The target is a sensor histidine kinase from Micromonospora, possibly a single domain of the protein.

Target sequence: YAPAPGLDELPVLARQAAIGGVDVRLDVRREEPAGAVPEAVGLTVYRIVQEAVTNVVKHAAPAACRATVTVTPREVRVEVTDDGRRPVLPGGEGHGLIGMRERVTSHGGEFHAGPRSGGGYAVTASVPYRVAA

Starting binder: EKKMTRKLKKEILKRLEKMVEAQVEKFKDDPEAIKSIIAFYLEAKLYIQESKNIKEAKQVIEDAHEEFGPEGGKFFEPQVEFLLKEIDELEQ

Predicted complex (target, then binder):
Amino acid sequence: YAPAPGLDELPVLARQAAIGGVDVRLDVRREEPAGAVPEAVGLTVYRIVQEAVTNVVKHAAPAACRATVTVTPREVRVEVTDDGRRPVLPGGEGHGLIGMRERVTSHGGEFHAGPRSGGGYAVTASVPYRVAA
Amino acid sequence: EKKMTRKLKKEILKRLEKMVEAQVEKFKDDPEAIKSIIAFYLEAKLYIQESKNIKEAKQVIEDAHEEFGPEGGKFFEPQVEFLLKEIDELEQ
Repeated sequence: YAPAPGLDELPVLARQAAIGGVDVRLDVRREEPAGAVPEAVGLTVYRIVQEAVTNVVKHAAPAACRATVTVTPREVRVEVTDDGRRPVLPGGEGHGLIGMRERVTSHGGEFHAGPRSGGGYAVTASVPYRVAA
Repeated sequence: EKKMTRKLKKEILKRLEKMVEAQVEKFKDDPEAIKSIIAFYLEAKLYIQESKNIKEAKQVIEDAHEEFGPEGGKFFEPQVEFLLKEIDELEQ
């Protein structure tokens, strides 16, 4: 009965992260004339945001986090940044982010994750889609 | 092999959420416990959505519990065992 995970589920994720000490500012935008995003792409975008936010809860809470999702005519862009006080760096991505990179690149997209120069961490992705004719 | 329907995934996630809500209320004055509880929930939720059958969904819950339920995980163990039993019953 409830809809499949996708872009319309992101506000629920933000509420759940807030319980874990992460204030997520969510901004979902559509550029005209964006078509219908295929379910597989919407799910991939949701998983990217969910994994990035989960990492903020795990490693940076309490923190503020901004998640911006932009639907364009040809792709969905995702940016998740946090101001976490954990400076870290393992020098690599965790297992979940590695899986997300593989998912994004299987769609022909681009994926980047790493520390921000001013502190905190950033995950960005572009997931292309093609609307069937 | 037996597929995990969208309806079944939703029911599993609903029961997971109920258990998590109860634990959040129980430990509401312990921020480190709350952090672990939410991290467990978000991790399990993510990978249950990718699960192809009940066995995988149960394994996801067990793995998330081991990763994110350290000292606080001792308080989860009966709740996780109960959740896994409920999930078995959903299949039949």

None of these binders has been made or tested, so every structure and binding effect here is a prediction.

What happens with R to W at position 6 and Q to W at position 49? These binder residues, in the first and second helices, have no steady contact with the target.

Result: Predicted affinity holds about level, and the starting design stays. Both tryptophans reach the target's P3, and W49 also meets its A4 and P5, but covering this patch brings no apparent benefit.

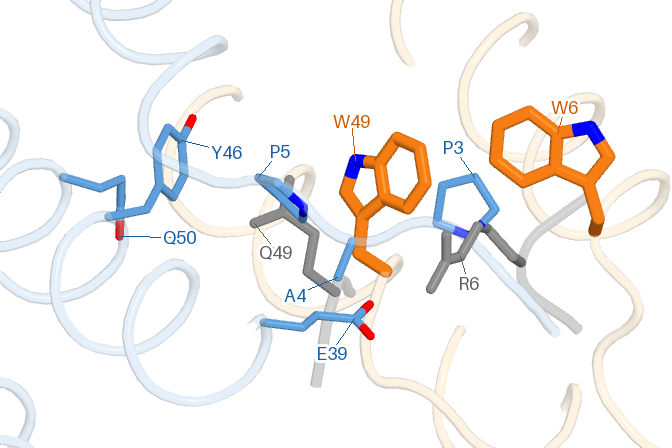
R to W at position 6 and Q to W at position 49 near target P3, A4 and P5, with old side chains gray, new ones orange and target residues blue. Dashes in these pictures mark polar contacts in a single prediction; some don't hold up in repeat predictions, and the text doesn't count them.

What about Q to G at position 49, removing that glutamine's side chain?

Result: Predicted affinity is essentially unchanged, and the replacement is dropped. Glycine only grazes the target's R47, so this side chain seems to contribute little.

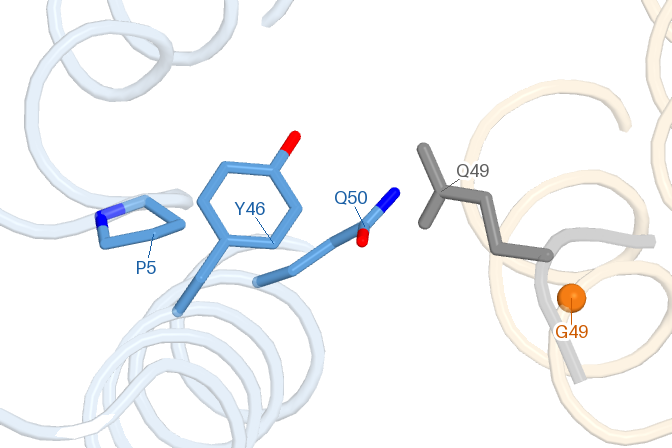
Q to G at position 49, with target P5, Y46 and Q50.

How does the binder take K to L at position 35 with F to Y at position 68? K35, in the second helix, brushes target V57, K58 and A61. F68, in the third, rests against target K58.

Result: Predicted affinity decreases sharply, and no reliable bound structure emerges. The lost charge or the added hydroxyl could be responsible.

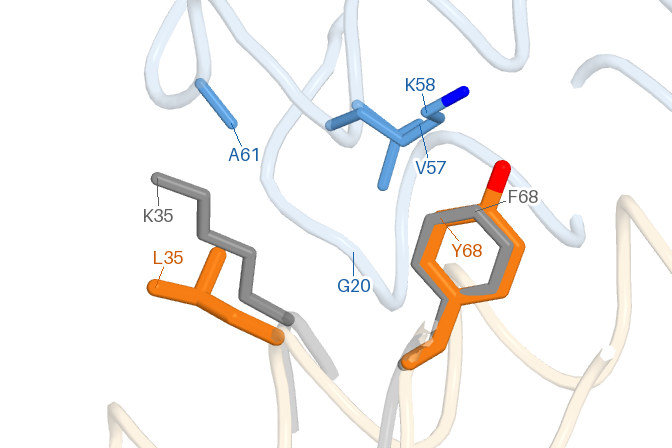
K to L at position 35 and F to Y at position 68, overlaid on the earlier pose beside target V57, K58 and A61.

What follows from R to Y at position 6 and A to R at position 39? R6 has no regular partner, while the small A39 sits against target K58.

Result: There is a large decrease in predicted affinity, with no dependable pose. A long, positive arginine might crowd and repel K58, though the tyrosine cannot be cleared.

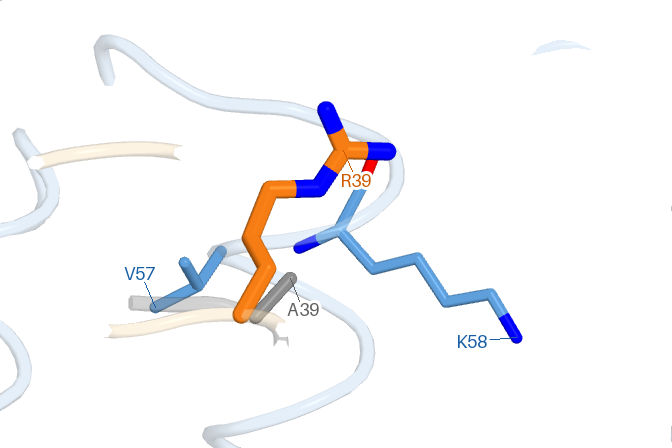
A to R at position 39, with target V57 and K58.

How does E to L at position 43 fare? This second-helix glutamate lies near the target's E51, another negative charge.

Result: Predicted affinity decreases, so the starting design still leads. Leucine removes the like-charge pairing and contacts target T54, which leaves the loss unexplained by these contacts.

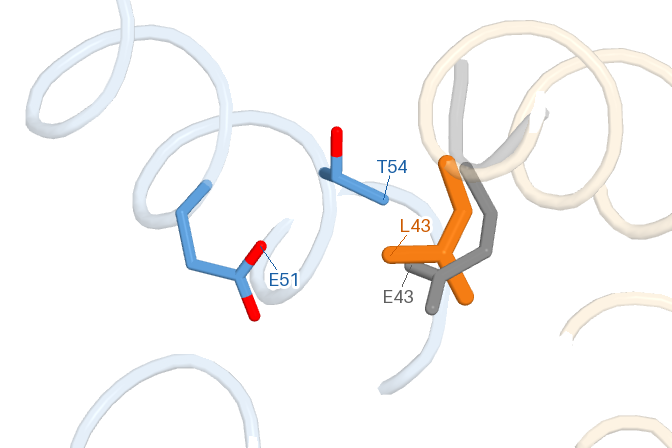
E to L at position 43, with target E51 and T54.

What comes of Y to L at position 41 and L to R at position 46, both in the second helix? Y41 lies against target Q16 and hydrogen-bonds to it, while L46 leans on target R47 and Q50.

Result: Predicted affinity increases, making this the best design so far, and both replacements carry forward. L41 still touches Q16, without the hydrogen bond. R46 lies along Q50 and E51 and forms a salt bridge with E51.

Elsewhere on the binder, E17 gains a hydrogen bond to target Q16, L42 reaches target V57, and E43 trades its closeness to E51 for a salt bridge with target K58. Better charge matching plausibly helps, but neither replacement is tried alone.

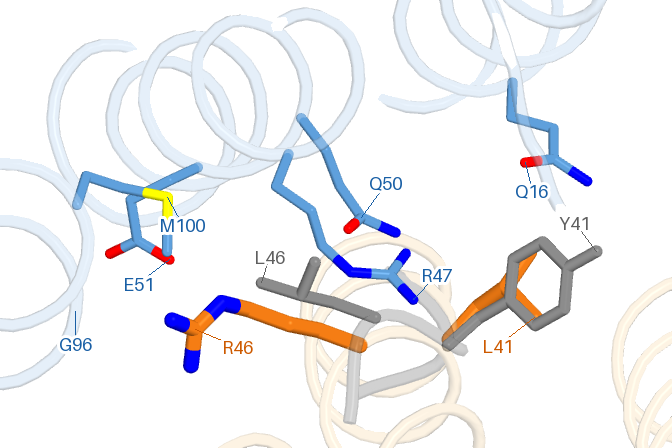
Y to L at position 41 and L to R at position 46, with target Q16, R47, Q50 and E51.

What if two charges are reversed, with K to E at position 35 and E to K at position 43? K35 now touches the target's loop residue A61 and hydrogen-bonds to its backbone, while E43 pairs with target K58.

Result: Predicted affinity decreases steeply, and the binder cannot be placed with confidence. Lysine at 43 would face a like charge, and glutamate at 35 cannot donate a side-chain hydrogen bond. Either could matter.

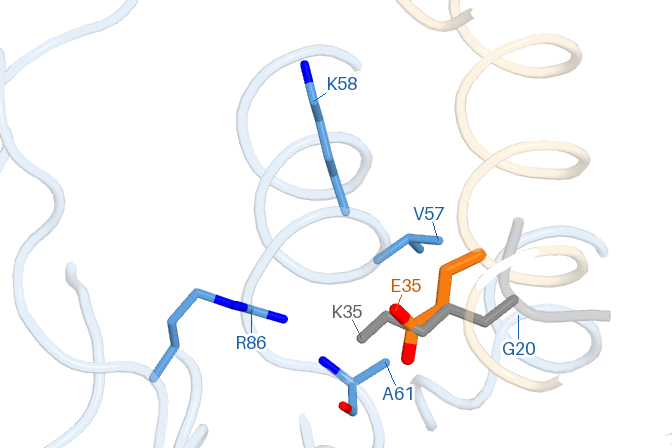
K to E at position 35, with target V57, K58 and A61.

What is the effect of I to A at position 38? This second-helix isoleucine nestles against target I19, G20 and V57.

Result: Predicted affinity decreases, and isoleucine stays. Alanine retains only the I19 contact, probably because it is too short to fill this nonpolar patch.

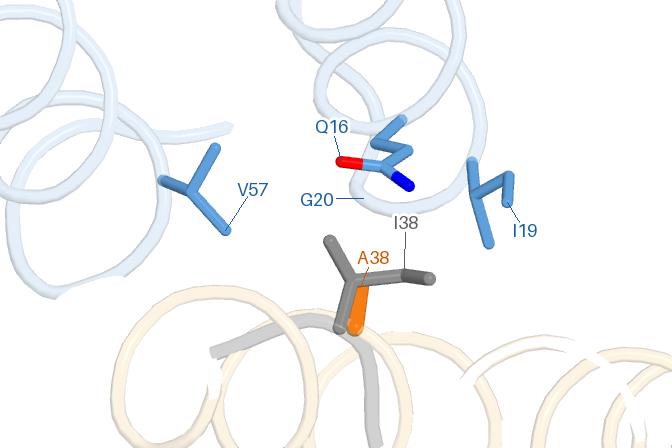
I to A at position 38, with target I19, G20 and V57.

What does F to N at position 68 do, where the ring lies against target K58?

Result: Predicted affinity barely moves, and F68 remains. Asparagine just skims K58, and binder R46 loses its close packing with target E51. The ring appears dispensable.

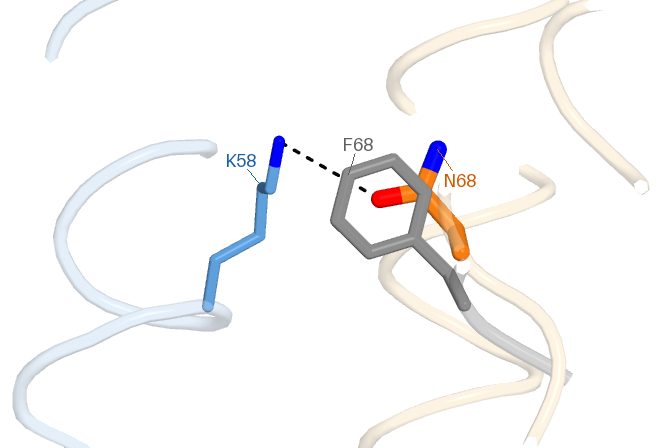
F to N at position 68, with target K58.

And L to Q at position 42? This leucine, midway along the second helix, presses against target T54 and V57.

Result: This single replacement brings a large decrease in predicted affinity and leaves no trustworthy pose. Glutamine is similar in size but polar, and burying its amide against a largely nonpolar surface is probably costly.

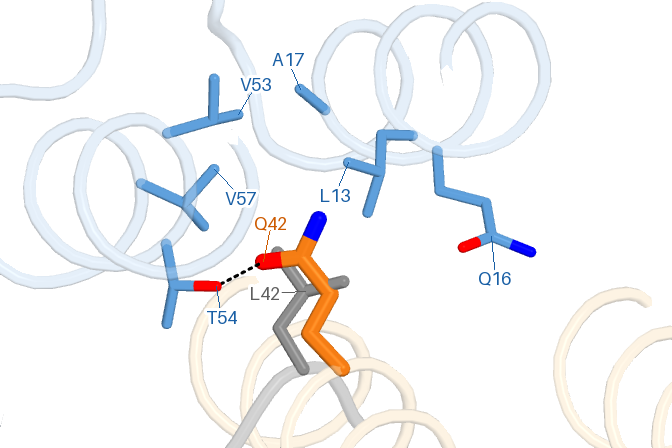
L to Q at position 42, with target L13, T54 and V57.

How do K to T at position 45 and E to Y at position 50 play out? Further along that helix, K45 hydrogen-bonds to target Q16 and E50 forms a salt bridge with target R103.

Result: Predicted affinity decreases greatly, without a credible bound arrangement. Threonine may be too short to reach Q16, and tyrosine lacks the charge to pair with R103. Their separate costs are unknown.

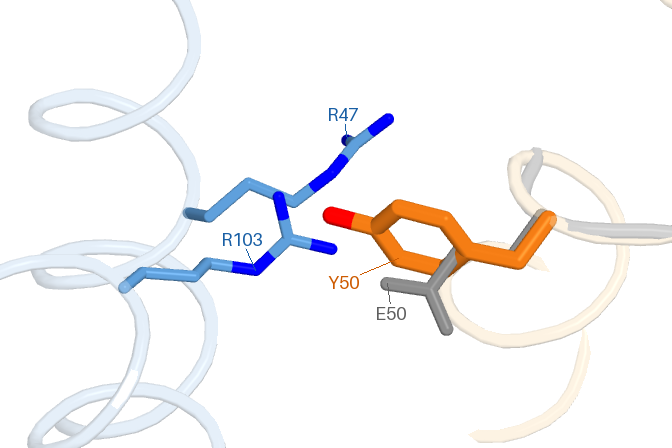
E to Y at position 50, overlaid on the earlier pose beside target R47 and R103.

What happens when I to T at position 12 accompanies F to N at position 68? I12, in the first helix, has no lasting target contact, and F68 meets target K58.

Result: Predicted affinity stays about the same, and neither replacement is kept. T12 also stays off the target and N68 again grazes K58, suggesting both positions have some freedom.

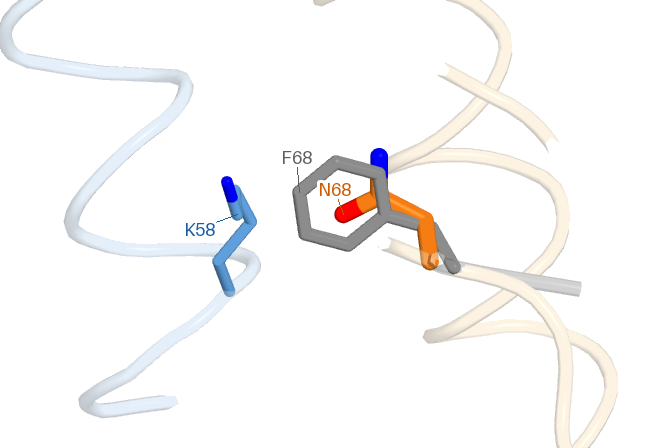
F to N at position 68 in this paired design, with target K58.

What about I to L at position 34, early in the second helix, where isoleucine contacts target I19?

Result: Predicted affinity increases, and L34 joins the best design so far. Yet leucine only brushes target I19 and G20, and binder E17 loses its hydrogen bond to target Q16. The contacts do not explain the gain, though leucine's greater preference for helices might contribute.

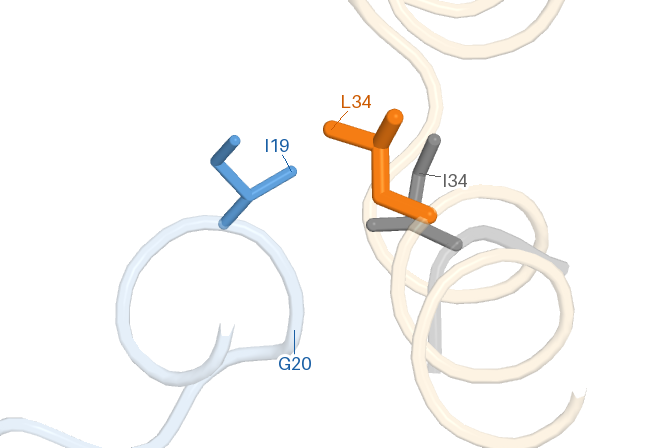
I to L at position 34, with target I19 and G20.

Where do K to R at position 35 and F to R at position 68 lead? K35 touches target A61 and bonds to its backbone, and F68 lies against target K58.

Result: Predicted affinity increases, and both arginines enter the best design so far. R35 keeps touching A61 but hydrogen-bonds to the backbone of K58 instead. R68 hardly meets K58, and binder R46 loses its close packing with target E51. The new backbone bond may help, but the credit cannot be divided.

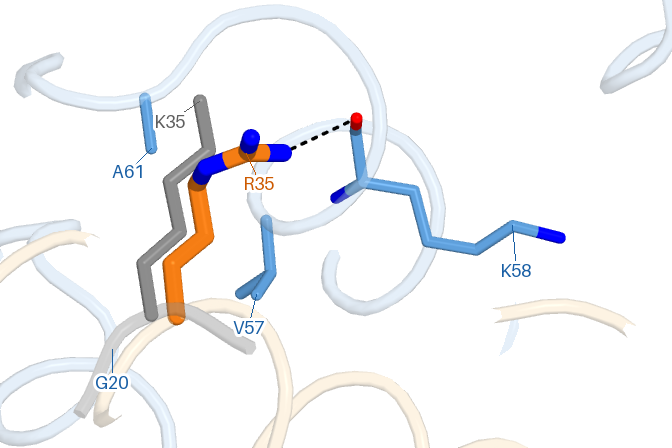
K to R at position 35, with target V57, K58 and A61.

What do R to L at position 15 and K to A at position 26 do? Neither first-helix residue has a steady target contact.

Result: Predicted affinity decreases, and the pair is discarded. The new residues also stay off the target, so any cause is presumably indirect, perhaps involving the binder's fold or overall charge.

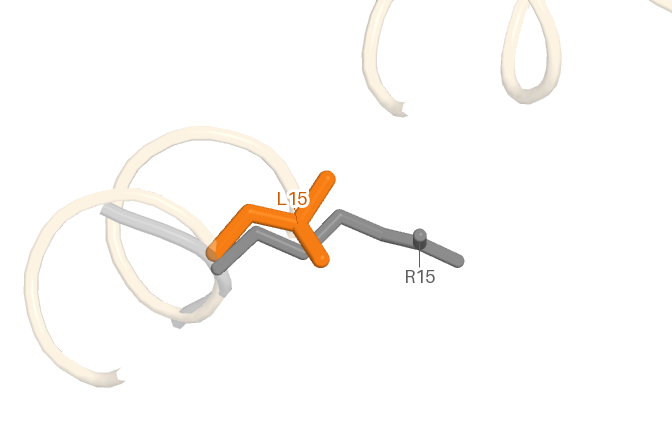
R to L at position 15, with no target residue near enough to draw.

How about L to N at position 34 with Q to N at position 49? L34 now rests on target I19, while Q49 lightly touches target R47 and Q50.

Result: The design shows a decrease in predicted affinity and is set aside. N34 only skims I19 and G20, and N49 grazes R47, although binder R46 regains its packing with target E51. Since position 49 tolerated glycine earlier, the lost nonpolar contact at 34 is the likelier cause, though it is not isolated.

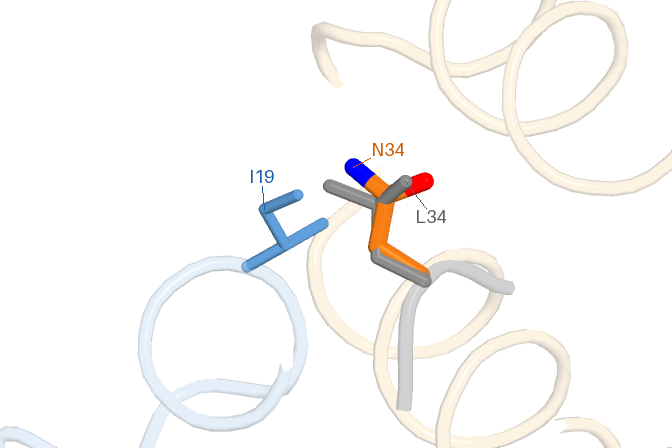
L to N at position 34, with target I19.

The best design overall carries L34, R35, L41, R46 and R68. Its modelled interface is confident, and its predicted affinity is far above that of the start.

Final binder: EKKMTRKLKKEILKRLEKMVEAQVEKFKDDPEALRSIIAFLLEAKRYIQESKNIKEAKQVIEDAHEERGPEGGKFFEPQVEFLLKEIDELEQ

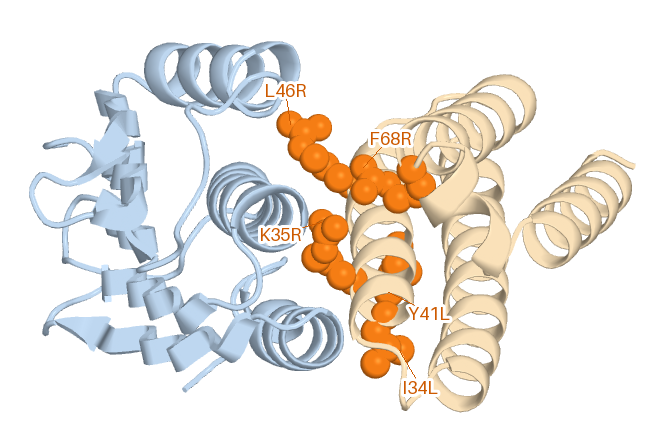
The whole final complex, with the target pale blue, the binder pale orange and the changed side chains as orange spheres.

For this target, the predictions favor a second helix with a nonpolar core: leucine at binder position 42 against target L13, T54 and V57, and isoleucine at 38 against target I19 and G20. Binder V24 and L34 also cover target I19, L41 meets target Q16, and a small A39 fits beside target K58.

Around that core, they favor matched polar partners, although most were changed only in pairs. Binder R35 bonds to the backbone of target K58, whose charge is met by binder E43 and E67. Binder K45 bonds to target Q16, R46 pairs with target E51 despite lying near target R103, and E50 pairs with target R47 and R103.

Binder positions 49 and 68 look more forgiving. The predictions argue against shrinking 38, making 42 polar or putting leucine at 43. More tentatively, they disfavor a polar 34, a bulky positive 39, disrupting the polar partners, and stripping charges from the first helix.